Designing a minibinder against a Kiloniella peptidase C45 protein

The surface covered by this 69-residue helical minibinder was mostly loops, with a few stretches of strand and helix, and it mixed polar side chains with aromatic and aliphatic ones. It belonged to a peptidase C45 hydrolase domain-containing protein from Kiloniella, of which the sequence here may be one domain. All structures and binding outcomes below were computed, and none was measured.

Target: MCTIGGIHISQDEYILFKNKDFTRSFYEDQIISNRDIWGAEGLETFAEDPATDDVYSGLSIGANKYGLFAADAHVNITTNQANNYDILVQIALEQGKDIETAIPAVQRYAEQNESWWGNIVLVDASGTVALEVRGKTLKIERATSKVHRTNHQYLHGVHNGLENNDSNSYGRFEWAKNHLEDANNIIDLKKMLASHDKELSNGTPTGICNHTYSQTVCSYLLHYKTGKTTLHHLNGFPCQVSHYNEQQLFN

Starting binder: DYTREEKKVIFKEMLNDFLIFLYSRKGYSDEQVKEVRDYFAGEVNDENFDEKYDELLSEVQKKMGKYHQ

In silico complex, binder last:
């Protein structure tokens, strides 16, 4: 499960964020870093053997040297006979320079291939966009300031009613929406990514930073400011690990 | 440990996520999803709840553990 989104402050300052939640033991991402692209590889999650099925299939979050940021979130209701949406994130960053050029590249690929259902956030100097992919169909929310997604889609119709039972995804979406209304900087976003909607009687927190059967394993922010892209990354729970590692990209 | 009321909330959410996973990611038919739902929720009562909860948690961790980006 994931919480993704972005804020556009100005042409010279914008941020994309992602928390990753897994239902397994801690796992570190595999990083691709070169002159043109930085990204965390996406994990192929449909393989039959977990030990031999840690196959990487595109990017789950990344940036290119032009200042385009992208991240995806899995959609809990989907099809099992399709291509991984991580390929669409990779296409956006490889073939796009900005949101305007990335969207047609993603659309062309999705129309020629069927994708697992996925949410993608794009952020650049012009604004923020959410893409909802469902097989060959792509639906788009364009926003000048802020956009976010979790593990469900609302631009597409209900597929078979199972979406209405995804209270974890809807709960995180509404919590993030309320916190993003007043978020103006990376510190505000880091606070949201570490936040809880409640605490169980044994002290176990839930929410954006989730500690139950599905646990937050890492957190990313990509920050463009004044011509520089900075990665903020931590492994573990953002509420417990108070310091993000910071790295300038594309120096 | 969770209270029993907390476990009931977690169980319902976890079962829904597991059924969605089986349908969407593992290709279970409507009949197979119904069988799994009936096993965990259709026969649950005050006497067997903790056993069903622990079993569901084990299945979720085993089968869904590499799921999510």
């Amino acid at each position: 499960m994931c919480t993704i989104g972005g804020i556009h402050i100005s042409q010279d300052e914008y941020i994309l964020f992602k928390n990753k939640d897994f239902t397994r033991s801690f796992y570190e991402d595999q990083i691709i870093s070169n002159r043109d692209i930085w990204g965390a590889e996406g994990l192929e999650t449909f393989a039959e053997d977990p030990a031999t099925d840690d196959v990487y299939s595109g990017l789950s979050i990344g940036a290119n040297k032009y200042g385009l940021f992208a991240a995806d979130a899995h959609v809990n209701i989907t099809t099992n006979q399709a291509n991984n949406y991580d390929i669409l994130v990779q296409i956006a960053l490889e073939q796009g320079k900005d949101i305007e050029t990335a969207i047609p590249a993603v659309q062309r690929y999705a129309e020629q291939n069927e994708s697992w259902w996925g949410n993608i956030v794009l952020v650049d100097a012009s604004g923020t966009v959410a893409l909802e992919v469902r097989g060959k169909t792509l639906k788009i929310e364009r926003a000048t300031s802020k956009v976010h997604r979790t593990n469900h889609q609302y631009l597409h119709g209900v597929h078979n009613g199972l979406e209405n039972n995804d209270s974890n995804s809807y709960g995180r979406f509404e919590w993030a929406k309320n916190h993003l209304e007043d978020a103006n900087n990376i510190i505000d976003l880091k606070k949201m990514l570490a936040s809880h909607d409640k605490e169980l009687s044994n002290g176990t927190p839930t929410g954006i930073c989730n500690h139950t059967y599905s646990q937050t394993v890492c957190s990313y922010l990509l920050h463009y400011k004044t011509g520089k892209t900075t990665l903020h990354h931590l492994n573990g729970f953002p509420c417990q690990v108070s310091h993000y590692n910071e790295q300038q990209l594309f120096n | 440990d969770y209270t029993r009321e907390e476990k009931k909330v977690i169980f319902k959410e976890m079962l829904n996520d597991f059924l969605i996973f089986l349908y969407s990611r593992k290709g279970y038919s409507d009949e197979q999803v119904k069988e799994v739902r009936d096993y965990f929720a259709g026969e649950v009562n005050d006497e067997n709840f903790d056993e069903k909860y622990d079993e569901l948690l084990s299945e979720v961790q085993k089968k869904m553990g590499k799921y999510h980006q």

The starting binder, which could not be placed on the target with confidence, served as the first working design. Step one was G65D, and predicted affinity held about steady. The replacement put a carboxylate on the binder's third helix, but neither version had a reliable binding mode, so there were no contacts to compare. Gly65 stayed.

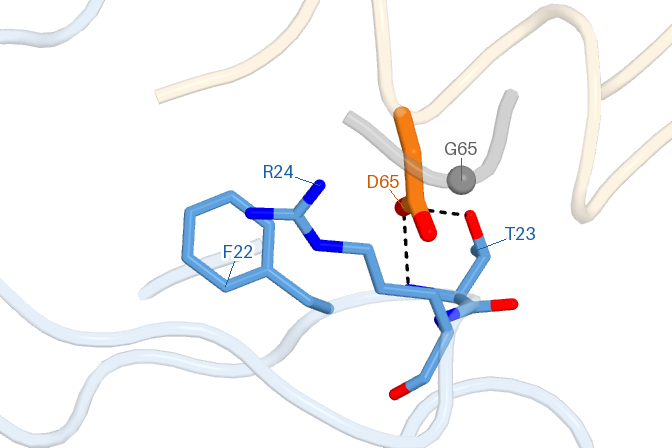
G65D near target Phe22, Thr23 and Arg24, with the old side chain gray, the new one orange and target residues blue, as in all the close-ups. The close-ups each come from a single predicted structure, whose polar contacts are dashed; the description keeps to bonds found in a majority of the models.

Step two was Y2F, and binding-wise the variant was predicted to be greatly improved. The binder now had a defined pose, with Phe2 in its N-terminal loop resting against target Thr204, His211 and Thr212. Only a hydroxyl had been removed, which suggested that this niche suited a plain ring better than one whose polar tip needed a partner. This became the working design.

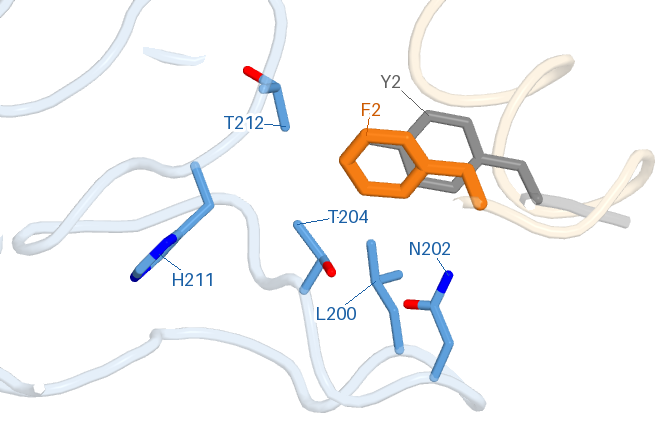
Y2F beside target Leu200, Asn202, Thr204, His211 and Thr212.

Step three combined D1A and I20F, and the predicted strength of binding shrank sharply. Binder residue 1 only grazed the target either way. Ile20, in the first helix, had nestled against target Asn76, Ile77 and Leu162, whereas Phe20 met His74 in a shifted pose. Binder Ser24 gained target Trp116, but binder Phe2 and Ile10 both lost target Thr212. The ring may have been too large for the isoleucine's place, though neither replacement was tested alone. Both were dropped.

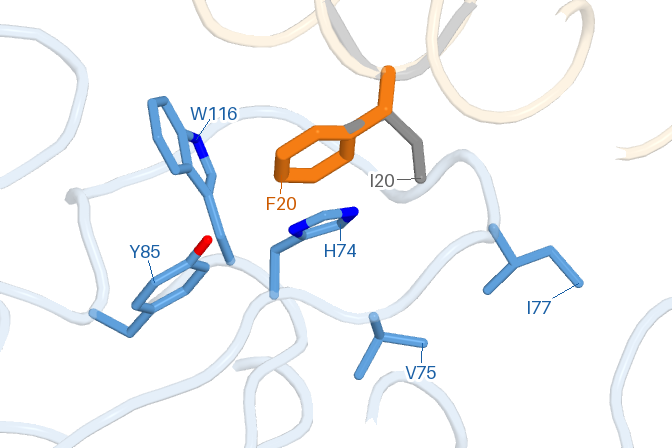
I20F with target His74, Val75, Ile77, Tyr85 and Trp116.

In step four, L19H weakened predicted binding severely. Binder Leu19, also in the first helix, had made no consistent target contact, yet with histidine the pose became uncertain. The contacts did not explain this, although a polar ring could have disturbed the binder's own packing. Leucine was kept.

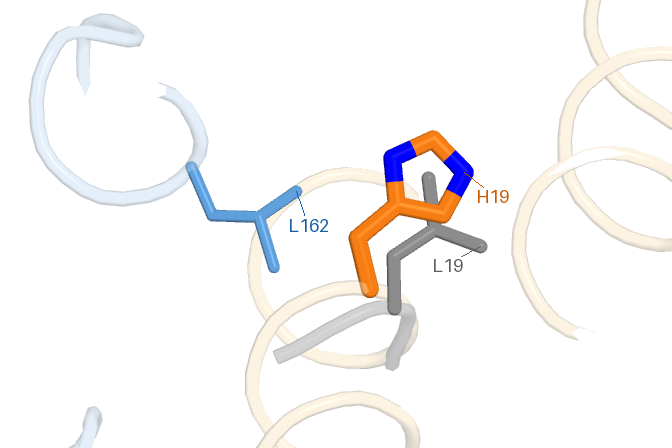
L19H near target Leu162.

Under E6I and Y67I in step five, modelled binding was badly impaired. Binder Glu6 had hydrogen-bonded to target Ser201, which isoleucine's side chain could not do, and Ile6 leaned on Leu200 instead. In the binder's tail, residue 67 moved from target Thr45 to Phe46. The pose shifted, and losses included binder Phe2 against target Thr212 and binder Lys66 against target Glu48. The blame could not be divided, and the pair was discarded.

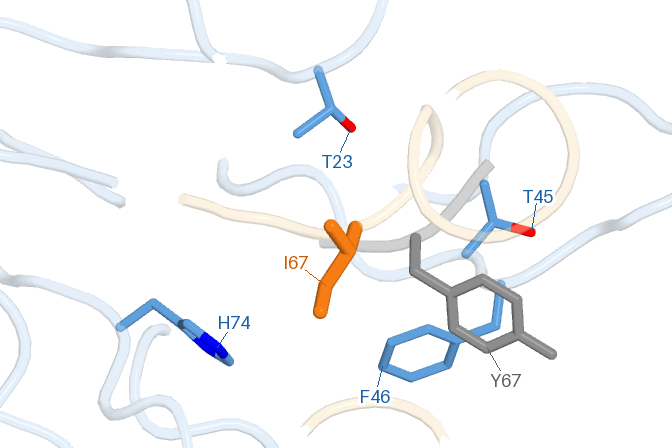
Y67I among target Thr23, Thr45, Phe46 and His74.

Step six tried Y67F alone, and against the working design it lost heavily on predicted affinity. The ring left target Thr45 for His74. Binder Lys66 traded target Glu48 for Thr45 and a salt bridge with Asp54, and binder Met64 gained a backbone hydrogen bond to target Thr23, while binder Gln69 lost its hydrogen bonds to that threonine. Since both Ile67 and Phe67 came with a rearranged tail, tyrosine perhaps helped hold it in position, and it was retained.

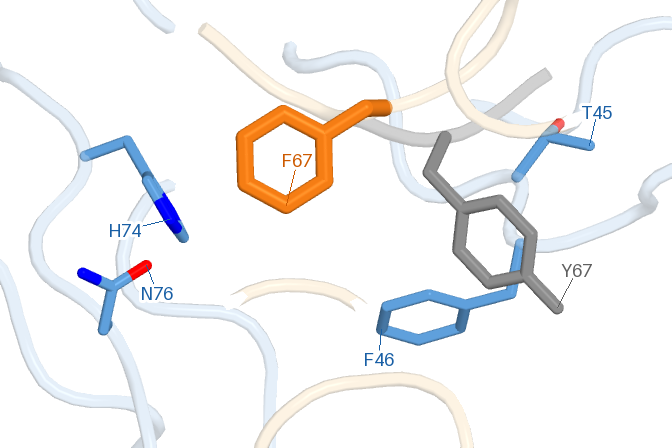
Y67F with target Thr45, Phe46, His74 and Asn76.

With R25L and Q69Y in step seven, computed affinity declined steeply. Binder Arg25 had lain against target Trp116. Binder Gln69 had pinned down the C-terminus, touching target Phe22 and hydrogen-bonding to Thr23 and the backbone of Met1. The variant had no dependable pose. Losing either the arginine beside an aromatic ring or the glutamine's amide could have been responsible, and both original residues remained.

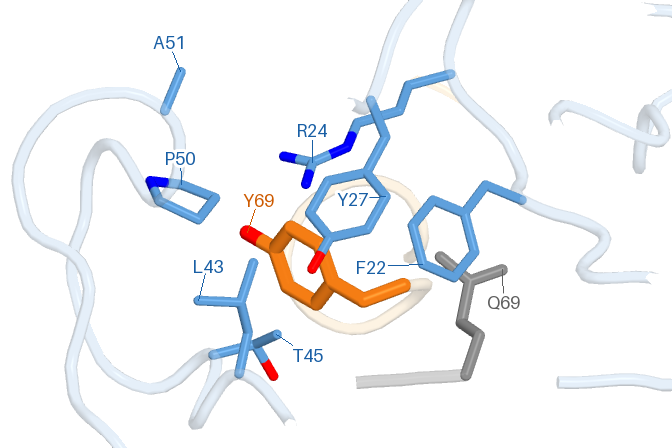
Q69Y with target Phe22, Arg24, Tyr27, Leu43 and Thr45.

Step eight was S24T, and in the prediction the variant was plainly impaired. Binder Ser24, late in the first helix, had touched target Ile77 and Thr78 and hydrogen-bonded to the backbone of Asn76. Threonine kept the touches without the bond. Its extra methyl may have crowded the target loop, and its branching is less comfortable in a helix. It was not adopted.

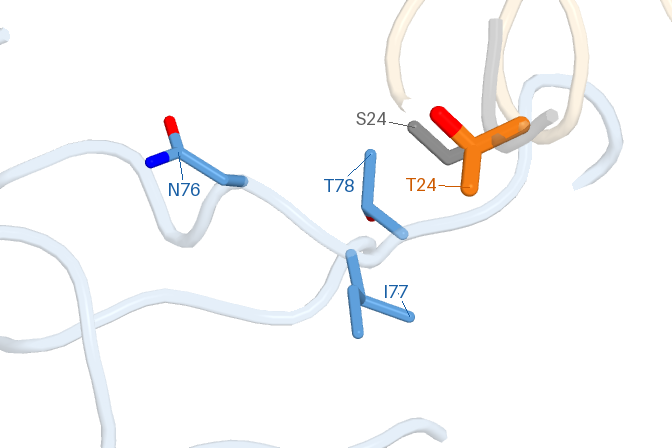
S24T against target Asn76, Ile77 and Thr78.

For E13D in step nine, the expected strength of binding fell a long way. Binder Glu13, midway along the first helix, had used its backbone to hydrogen-bond to target Tyr213. Asp13 bonded to target Ser167 instead, and binder Ser24 lost its bond to target Asn76. A charge held closer to the helix probably fitted this spot poorly, so the working design was unchanged.

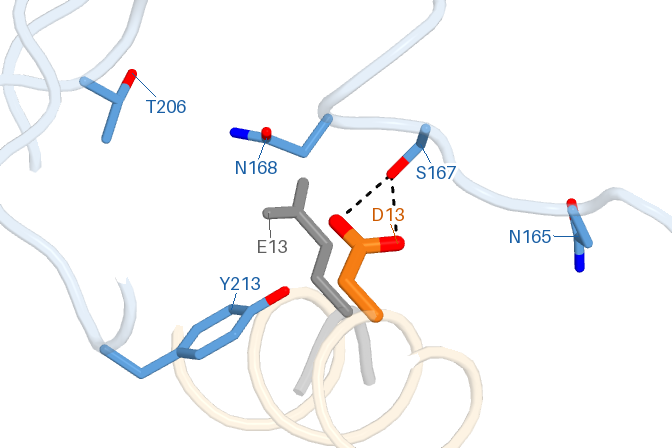
E13D among target Asn165, Ser167, Asn168, Thr206 and Tyr213.

Step ten paired V60H with Q61T, which greatly weakened predicted binding. In the binder's third helix, Val60 had sat against target Thr23 and Gln61 had just brushed it. Afterwards no pose could be trusted. A bulky polar ring in place of a small hydrophobic contact was a plausible cause, but the threonine could also have contributed. Neither was kept.

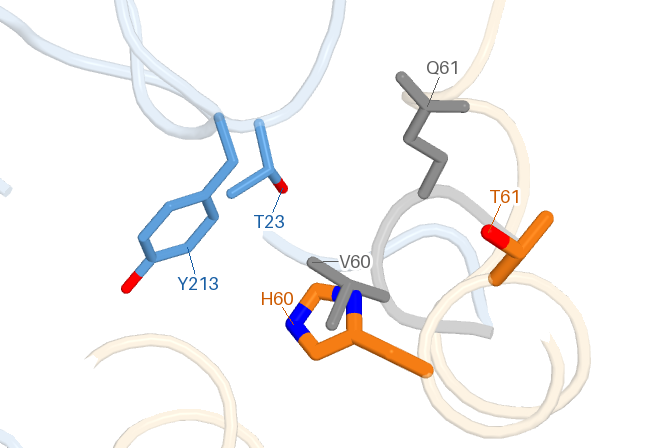
V60H and Q61T near target Thr23 and Tyr213.

Under I10L and R37L in step eleven, binding was predicted to be impaired. Binder Leu10 touched target Thr212 and Tyr213 just as isoleucine had, and residue 37, in the binder's second helix, had no persistent target contact in either form. Binder Met64 did lose target Thr23, but the contacts offered little else by way of explanation. The pair was set aside.

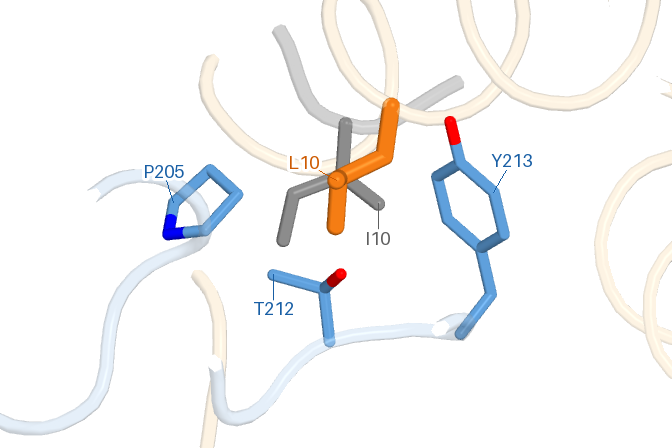
I10L against target Pro205, Thr212 and Tyr213.

Step twelve was Y23W, which lost to the working design by a wide margin on modelled affinity. Binder Tyr23 had rested on target Ile77 and Leu162, and with tryptophan the placement became unreliable. The larger double ring presumably did not fit this hydrophobic patch. Tyrosine stayed.

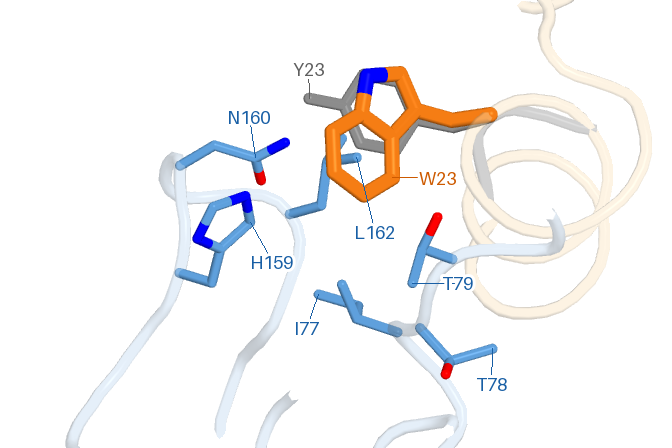
Y23W with target Ile77, Thr78, Thr79, His159, Asn160 and Leu162.

For E13S with S24N in step thirteen, predicted affinity dropped sharply. These binder positions had supplied hydrogen bonds to target Tyr213 and Asn76, and the variant had no convincing pose. Serine may have offered too little surface at 13, or asparagine too much bulk at 24, but the effects were inseparable. Both were rejected.

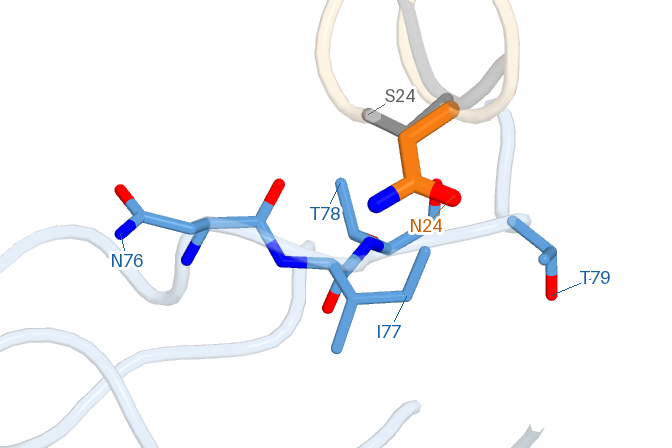
S24N beside target Asn76, Ile77, Thr78 and Thr79.

Step fourteen was E13F, and computed binding was clearly improved. Binder Phe13 preserved the backbone hydrogen bond to target Tyr213 and spread its ring across Asp166, Ser167, Pro205, Thr206 and Tyr213. Binder Lys12 gained a salt bridge with target Asp166 and binder Asp17 reached target Met1, while binder Asn16 let go of target Asn165. The site apparently preferred a broad nonpolar face to an acid, despite its polar lining. This became the working design.

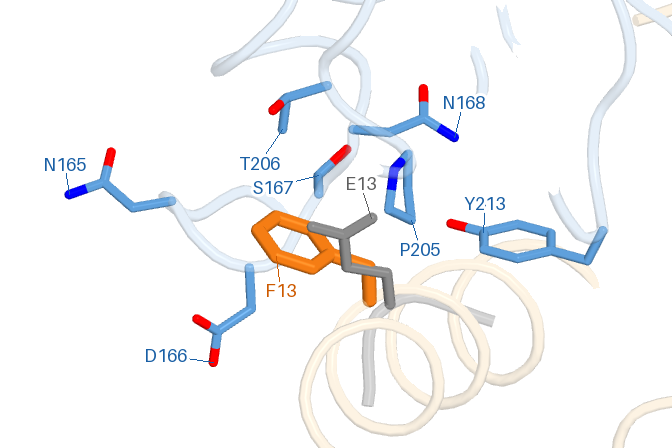
E13F among target Asp166, Ser167, Asn168, Pro205, Thr206 and Tyr213.

With S24G and E59D in step fifteen, the predicted strength of binding grew. Binder Gly24 gave up the hydrogen bond to target Asn76 and only skimmed Ile77, Thr78 and Thr79, while binder Tyr23 gained contact with target Thr79. Residue 59, in the binder's third helix, had no regular target contact before or after. The serine's bond was therefore dispensable, and room for the target loop may have mattered more, consistent with the threonine result. Neither replacement was isolated, and both were carried forward.

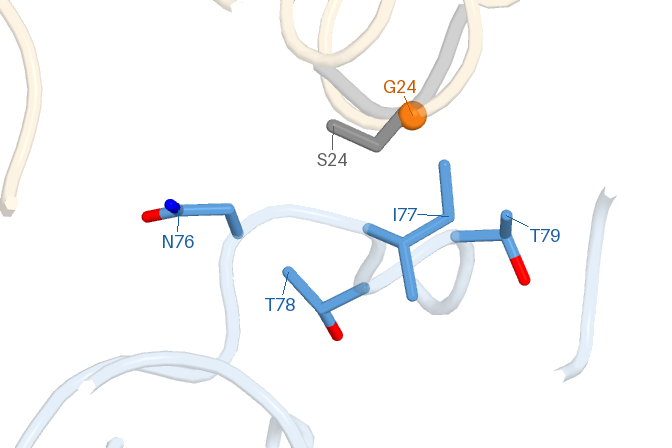
S24G beside target Asn76, Ile77, Thr78 and Thr79.

In step sixteen, V33F was predicted to weaken binding drastically. Val33, in the binder's second helix, had touched target Leu162, and with phenylalanine the pose was no longer credible. The ring probably overfilled the space around that leucine, so valine was retained.

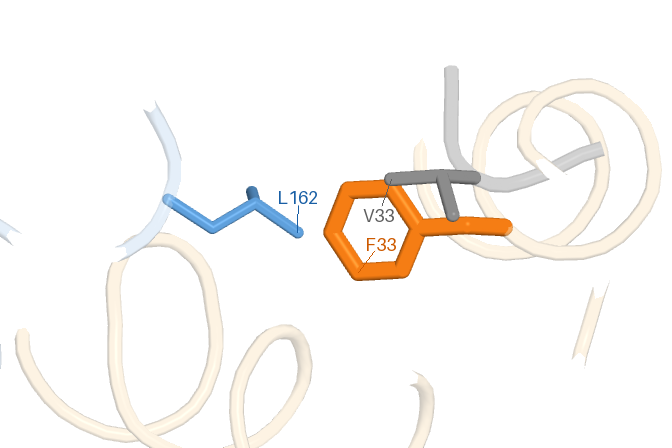
V33F near target Leu162.

The best design overall came from step fifteen and carried Y2F, E13F, S24G and E59D. It had a confidently modelled interface and far better predicted binding than the start.

Final binder: DFTREEKKVIFKFMLNDFLIFLYGRKGYSDEQVKEVRDYFAGEVNDENFDEKYDELLSDVQKKMGKYHQ

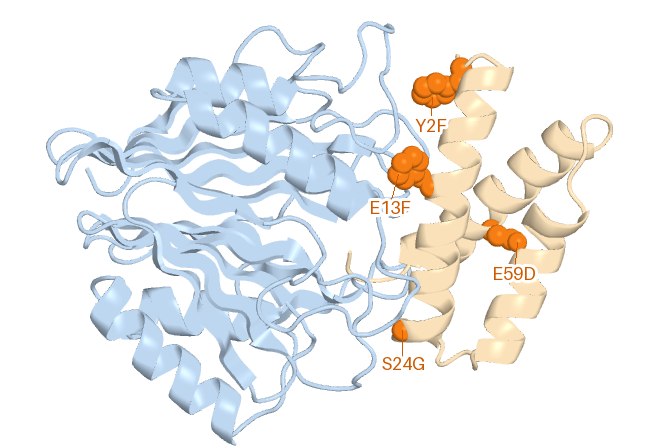
The whole final complex, with the target pale blue, the binder pale orange and side chains that differ from the start shown as orange spheres.

Taken together, the predictions favored phenylalanine at two binder positions: 2, by target His211 and Thr212, and 13, across target Pro205, Thr206 and Tyr213. Binder Ile10, Met14, Leu57 and Val60 added hydrophobic contact around target Tyr213, and binder Asp17 hydrogen-bonded to it. Around target Leu162, the favored binder residues were Leu19, Ile20, Tyr23 and Val33, with the first three lining one helix and minimal bulk at neighboring position 24. Polar anchors completed the modelled interface, pairing binder Lys12 with target Asp166, binder Lys66 with target Glu48, binder His68 with target Leu43, Glu44 and Tyr85, and binder Gln69 with target Met1 and Thr23. The predictions argued against larger rings at binder positions 23 and 33 (and, less certainly, 20), histidine at 19, aspartate at 13, threonine at 24 and replacing Tyr67 in the tail.